A nanobody against the UPF0248 protein A7316_03630

The target was UPF0248 protein A7316_03630 from unclassified Candidatus Altiarchaeales, or possibly one domain of it: MGKIDFEKEVMEKDALNRIMWDPKLNPDDFEICYADRSELKRVNFSDIRVDGDFMVMGDKIIPVHRIRKIIRKGRVVWDKRRV

The starting binder was a nanobody of 126 residues: QVQLVESGGGSVQAGGSLRLSCAASGNIRSIDVVGWFRQAPGKEREGVAALITISGNTYYADSVKGRFTVSLDNAKNTVYLQMNSLKPEDTALYYCAAQKKGTGPISPRPKYWDYWGQGTQVTVSA

The site comprised the target's helical residues Asn17, Met20, Trp21, Pro27, Asp28, Phe45 and Ser46, its strand residues Arg49 to Asp51, and neighbouring loops. The binder met it mainly with the loops CDR1, CDR2 and CDR3. Numbering runs sequentially along each chain and follows no antibody scheme. All structures and binding changes were computed, and none was measured. Every mutation was made in the binder, on the running best, which at first was the starting sequence.

Next to the running best, the variant with aspartate 32 to lysine, tyrosine 59 to phenylalanine, threonine 103 to arginine and isoleucine 106 to proline was predicted to bind worse. No reliable complex emerged. Asp32 and Thr103 had both bonded to the target's Arg49, so positive charges there may have been repelled, but no mutation was isolated.

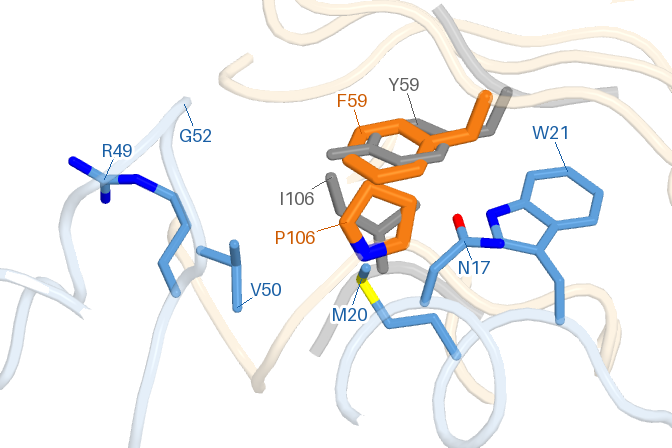
Tyrosine 59 to phenylalanine and isoleucine 106 to proline near the target's Met20, Trp21 and Arg49, with old side chains gray, new ones orange and target residues blue. Only one of the repeated predictions is pictured each time, with dashes for its possible hydrogen bonds; the text counts only contacts that most of the models share.

Introduced together, asparagine 57 to tyrosine, glycine 104 to alanine, proline 105 to isoleucine and isoleucine 106 to methionine produced a predicted loss in binding. The binder's placement was again uncertain. Asn57 had hydrogen-bonded to the target's Asp51, while the CDR3 residues had met Trp21, Pro27, Phe45, Ser46 and Arg49. Replacing both glycine and proline could have reshaped that loop.

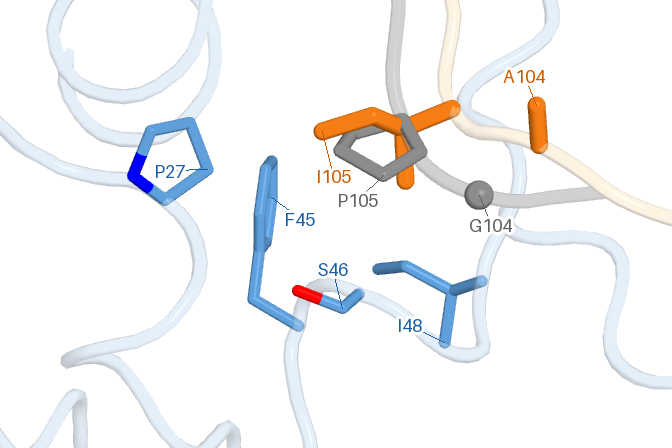
Proline 105 to isoleucine and glycine 104 to alanine beside the target's Pro27, Phe45 and Ser46.

With valine 33 to glutamate, predicted binding deteriorated. Val33, in CDR1, had rested against the target's Arg49. An acid might seem a natural partner for arginine, yet the variant found no convincing pose. A longer, charged side chain next to the binder's Asp32 may have been hard to accommodate.

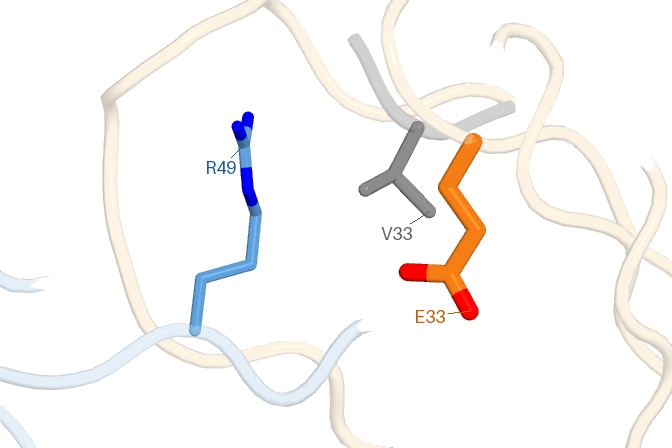
Valine 33 to glutamate beside the target's Arg49.

Arginine 109 to histidine probably left binding about as tight as before. In CDR3, Arg109 had hydrogen-bonded to the target backbone at Pro23 and Leu25 and lain against Asn26. Histidine kept the Leu25 bond and leaned on Pro27, apparently a fair exchange, although the binder's Thr103 lost a hydrogen bond to Arg49. Arginine was retained.

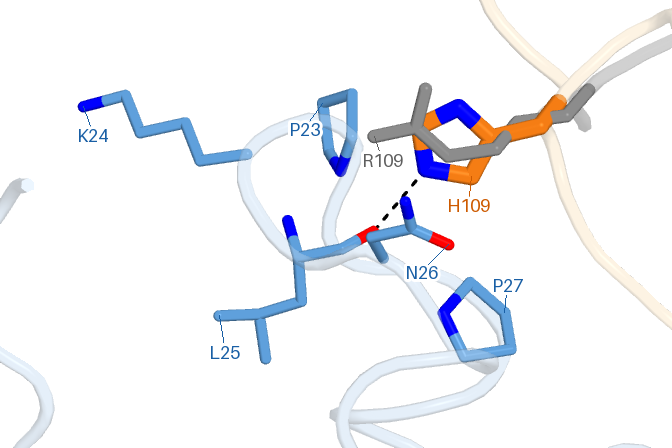
Arginine 109 to histidine near the target's Pro23, Leu25, Asn26 and Pro27.

The sequence containing serine 55 to tyrosine was predicted to bind more loosely. Ser55, in CDR2, had hydrogen-bonded to the target's Asp51, and the variant could not be placed with confidence. Tyrosine also has a hydroxyl, but carries it on a large ring, probably too far out to serve the same partner.

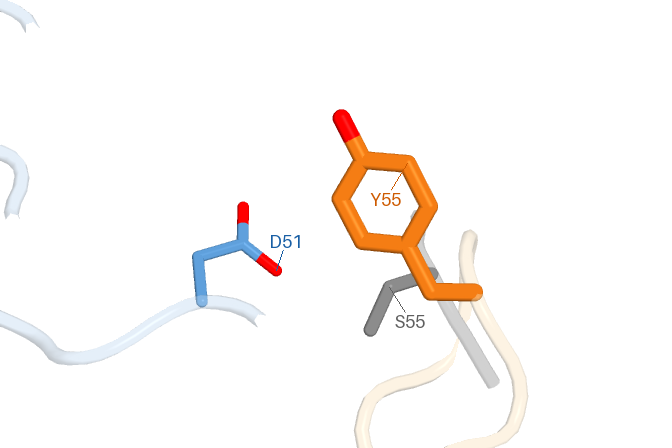
Serine 55 to tyrosine beside the target's Asp51.

For tyrosine 59 to asparagine, the computed change in binding was negligible. The CDR2 tyrosine had covered the target's Met20 and Trp21, whereas asparagine reached only Trp21, and the binder's Thr103 again lost a bond to Arg49. The aromatic ring seemed dispensable, but the mutation was not kept.

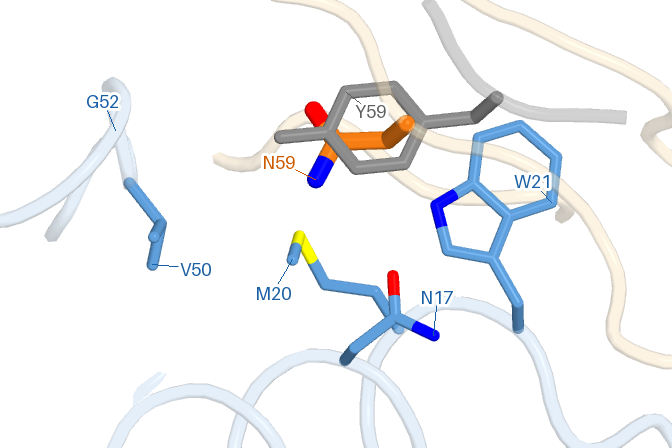
Tyrosine 59 to asparagine near the target's Asn17, Met20 and Trp21.

Next to the running best, the threonine 103 to glycine variant was predicted to bind about equally well and was set aside. Thr103, in CDR3, had bonded to the target's Arg49 through both backbone and side chain, while glycine only grazed it. Those bonds apparently contributed little, perhaps because Arg49 had other partners.

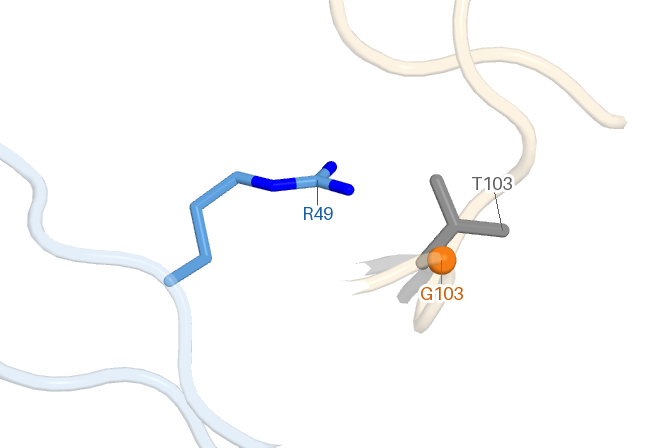
Threonine 103 to glycine beside the target's Arg49.

Introduced into the running best, tyrosine 59 to threonine produced a large predicted gain and was carried forward. Threonine gave up the target's Met20 but stayed against Trp21 and hydrogen-bonded to it and to Asn17. The binder's Ala61 now reached Trp21, Ile106 reached Met20 and Ile52 reached Arg49, while Thr103 lost its bonds to Arg49 and Arg109 its bond to Pro23. Since asparagine had brought no gain, shrinking the residue was not enough. Threonine's short branch and hydroxyl probably allowed a closer fit around Trp21.

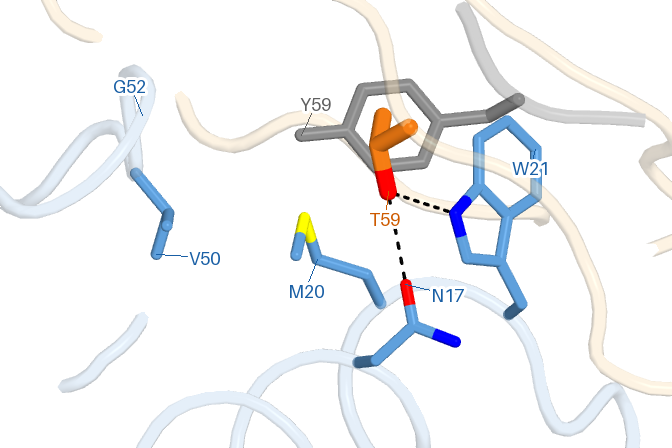
Tyrosine 59 to threonine near the target's Asn17, Met20 and Trp21.

With aspartate 32 to tyrosine, proline 105 to tyrosine, proline 108 to methionine and tyrosine 112 to asparagine, predicted binding deteriorated. Met108 gained a backbone hydrogen bond to the target's Met20, and Tyr105 bonded to Asp28. However, the salt bridge from position 32 to Arg49 became mere packing, position 112 let go of Asp28, and the binder's Thr59 lost Asn17. These losses may have outweighed the gains.

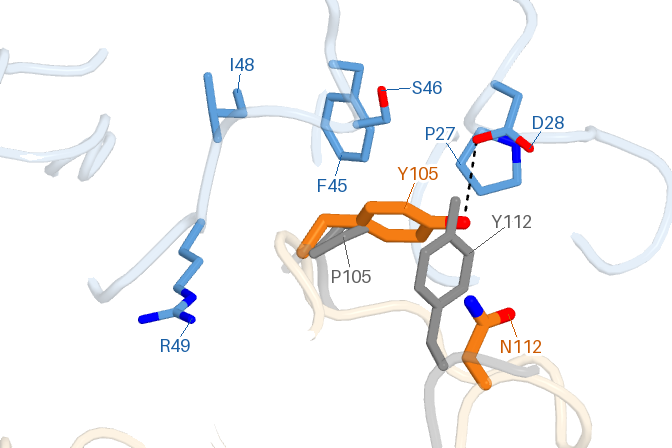
Proline 105 to tyrosine and tyrosine 112 to asparagine near the target's Pro27, Asp28, Phe45 and Ser46.

Isoleucine 52 to valine probably left binding much as it was, and was not adopted. The shorter CDR2 side chain still touched the target's Asp51 but no longer reached Arg49, suggesting that this contact mattered little.

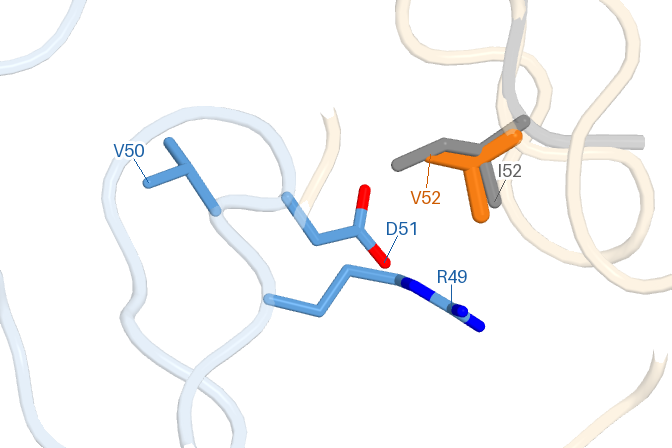
Isoleucine 52 to valine beside the target's Arg49, Val50 and Asp51.

The sequence containing isoleucine 106 to valine was predicted to bind far more loosely. Ile106, in CDR3, had packed against the target's Met20 and Trp21, whereas valine lay against Arg49 instead. The same shortening that was harmless at position 52 seems here to have withdrawn the side chain from an important hydrophobic patch.

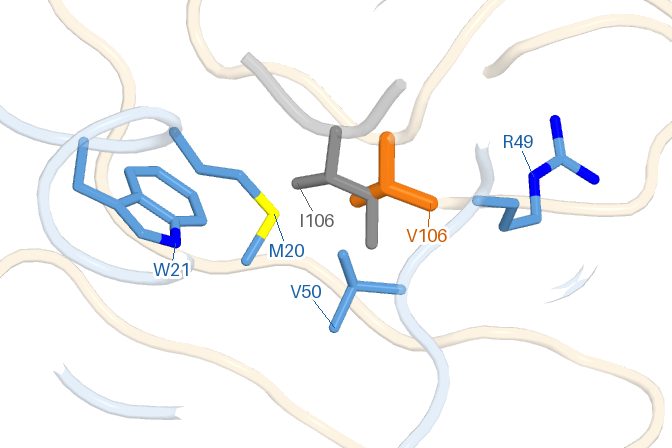
Isoleucine 106 to valine among the target's Met20, Trp21 and Arg49.

For proline 108 to valine, the computed change in binding was a large increase, and the variant became the running best. Proline had rested on the target's Met20 and Trp21. Valine packed against Trp21 and Pro23 and formed a backbone-to-backbone hydrogen bond with Met20. Proline has no amide hydrogen to donate, so replacing it plausibly allowed this bond. Methionine had made the bond too, in a variant that fared worse, though other mutations obscured its effect.

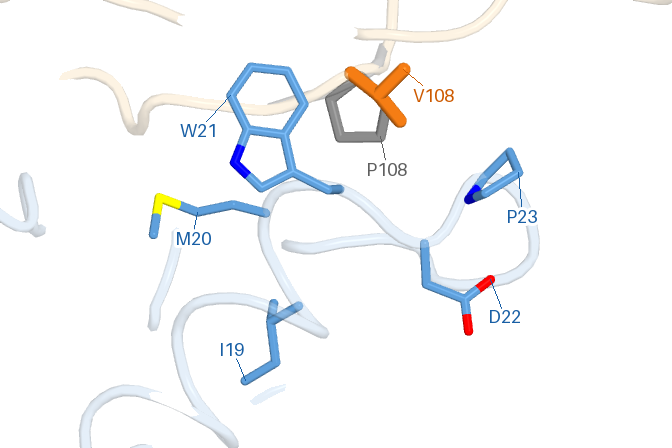
Proline 108 to valine near the target's Met20, Trp21 and Pro23.

Next to this new running best, a repeat of isoleucine 52 to valine was predicted to bind about equally well. Valine now preserved the contacts with the target's Arg49 and Asp51, although the binder's Gln99 lost its hydrogen bond to Arg49. Isoleucine stayed in place.

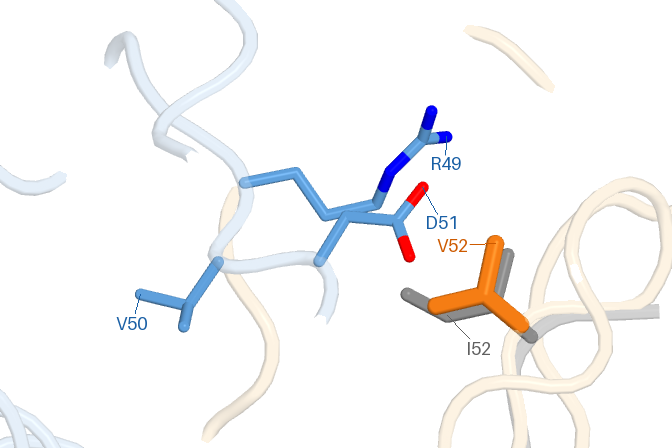
Isoleucine 52 to valine near the target's Arg49 and Asp51.

Introduced together, valine 33 to serine, threonine 103 to proline, serine 107 to valine and lysine 111 to arginine produced a large predicted loss. Val107 gained packing on the target's Pro27, but Ser33 drifted from Arg49 and Arg111 failed to keep lysine's salt bridge to Asp28. The binder's Ala50 also lost Trp21, and Thr59 lost Asn17. Such scattered changes suggest a shifted fit, perhaps from proline constraining CDR3, though no single cause could be assigned.

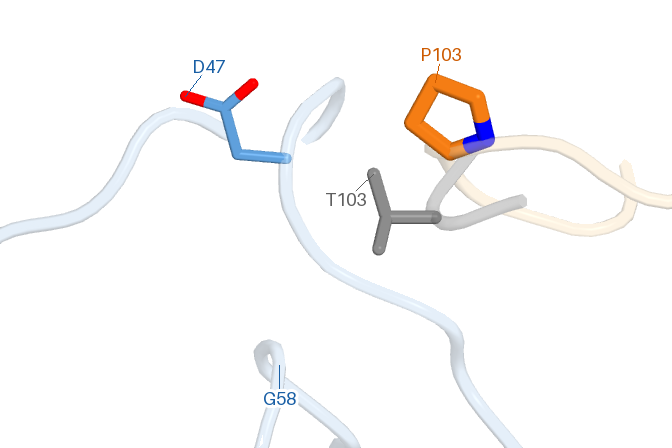
Threonine 103 to proline near the target's Asp47 and Gly58.

With lysine 111 to glutamate, predicted binding held steady, and lysine was kept. The salt bridge from CDR3 to the target's Asp28 vanished, and glutamate found no lasting partner. That bridge was therefore probably worth little, as is common for charge pairs exposed to water.

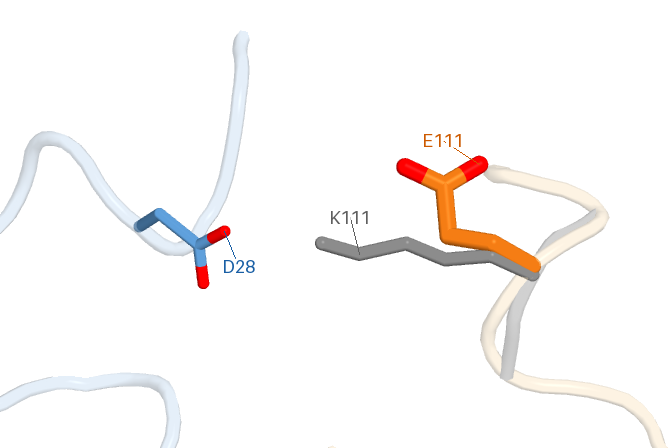
Lysine 111 to glutamate beside the target's Asp28.

Isoleucine 106 to valine, valine 108 to tyrosine, lysine 111 to arginine and tyrosine 112 to lysine together probably left the binder holding far less tightly. Val106 only brushed the target's Met20, Trp21 and Arg49, and Tyr108 kept the Met20 backbone bond but lost Pro23. The salt bridge to Asp28 passed from position 111 to Lys112, which gave up tyrosine's packing on Pro27. The earlier result for Val106 alone made it a likely contributor.

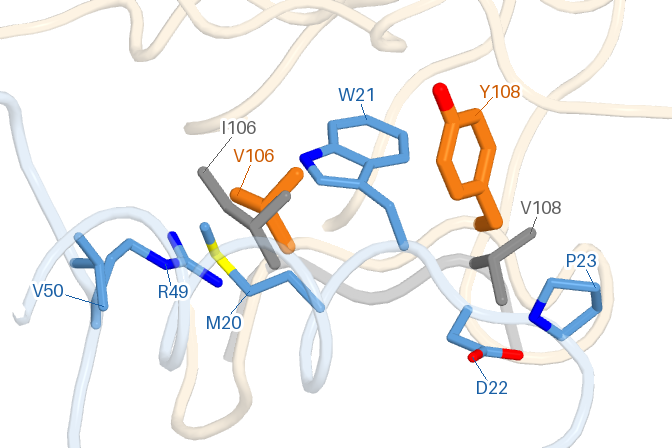
Valine 108 to tyrosine and isoleucine 106 to valine near the target's Met20, Trp21, Pro23 and Arg49.

The sequence containing valine 33 to threonine, isoleucine 52 to valine, glutamine 99 to leucine and arginine 109 to histidine was predicted to bind more tightly, and all four were carried forward. Thr33 turned a glancing contact with the target's Arg49 into a hydrogen bond, Leu99 replaced a hydrogen bond to it with packing, and the binder's Lys100 backbone bonded to it too. His109 traded Asn26 for packing on Pro23 and a bond to the Leu25 backbone, while the binder's Tyr112 bonded to Asn26. Val52 and His109 had each been neutral in earlier backgrounds, which hints at the new arrangement around Arg49 without establishing it as the cause.

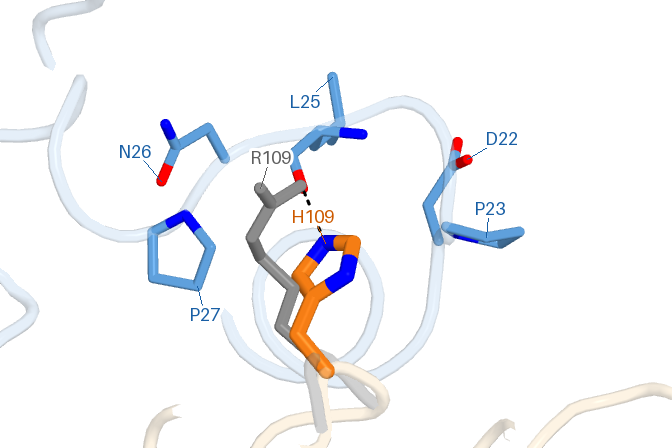
Arginine 109 to histidine near the target's Pro23, Leu25, Asn26 and Pro27.

For histidine 109 to proline, the computed change in binding was a large decrease. Histidine had lain against the target's Pro23 and Pro27 and bonded to the Leu25 backbone, whereas proline made no stable contact. The binder's Val108 also lost Pro23, and Thr33 and Lys100 lost their bonds to Arg49. Unlike arginine or histidine, proline cannot donate a hydrogen bond, and its rigid ring may also have distorted CDR3.

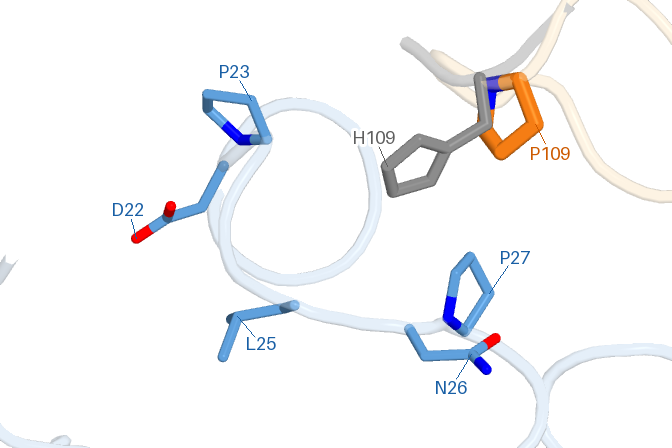
Histidine 109 to proline near the target's Pro23, Leu25 and Pro27.

The best design overall carried Thr33, Val52, Thr59, Leu99, Val108 and His109, had a confidently modelled interface, and was predicted to bind far better than the start: QVQLVESGGGSVQAGGSLRLSCAASGNIRSIDTVGWFRQAPGKEREGVAALVTISGNTTYADSVKGRFTVSLDNAKNTVYLQMNSLKPEDTALYYCAALKKGTGPISVHPKYWDYWGQGTQVTVSA

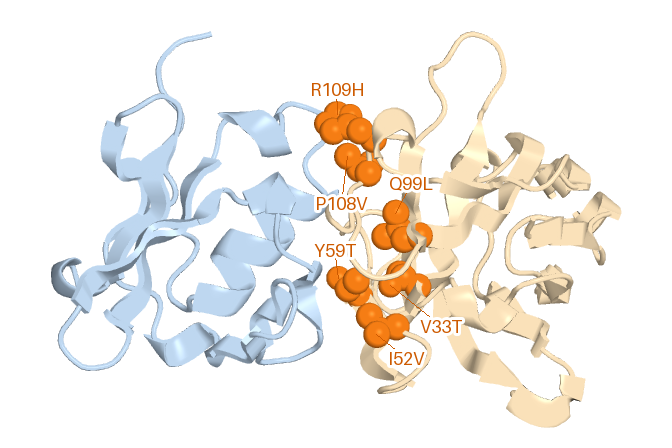
The whole final complex, with the target pale blue, the binder pale orange and side chains that differ from the start as orange spheres.

The predictions favored, above all, a close fit around the target's Met20 and Trp21. This called for threonine at binder position 59, the full reach of isoleucine at 106, and valine at 108, with its backbone free to bond to Met20. Position 109 suited a hydrogen-bond donor, histidine or arginine, facing the target's Pro23 to Pro27 stretch. The target's Arg49 was best met by Asp32, Thr33, Leu99 and the CDR3 backbone, although these were supported only as a group, and its Asp51 by small polar residues, Ser55 and Asn57. Binder positions 52, 103 and 111 tolerated the single substitutions tried. The predictions disfavored valine at 106, proline at 109, tyrosine at 55 and glutamate at 33, and, less certainly, added positive charge beside the target's Arg49.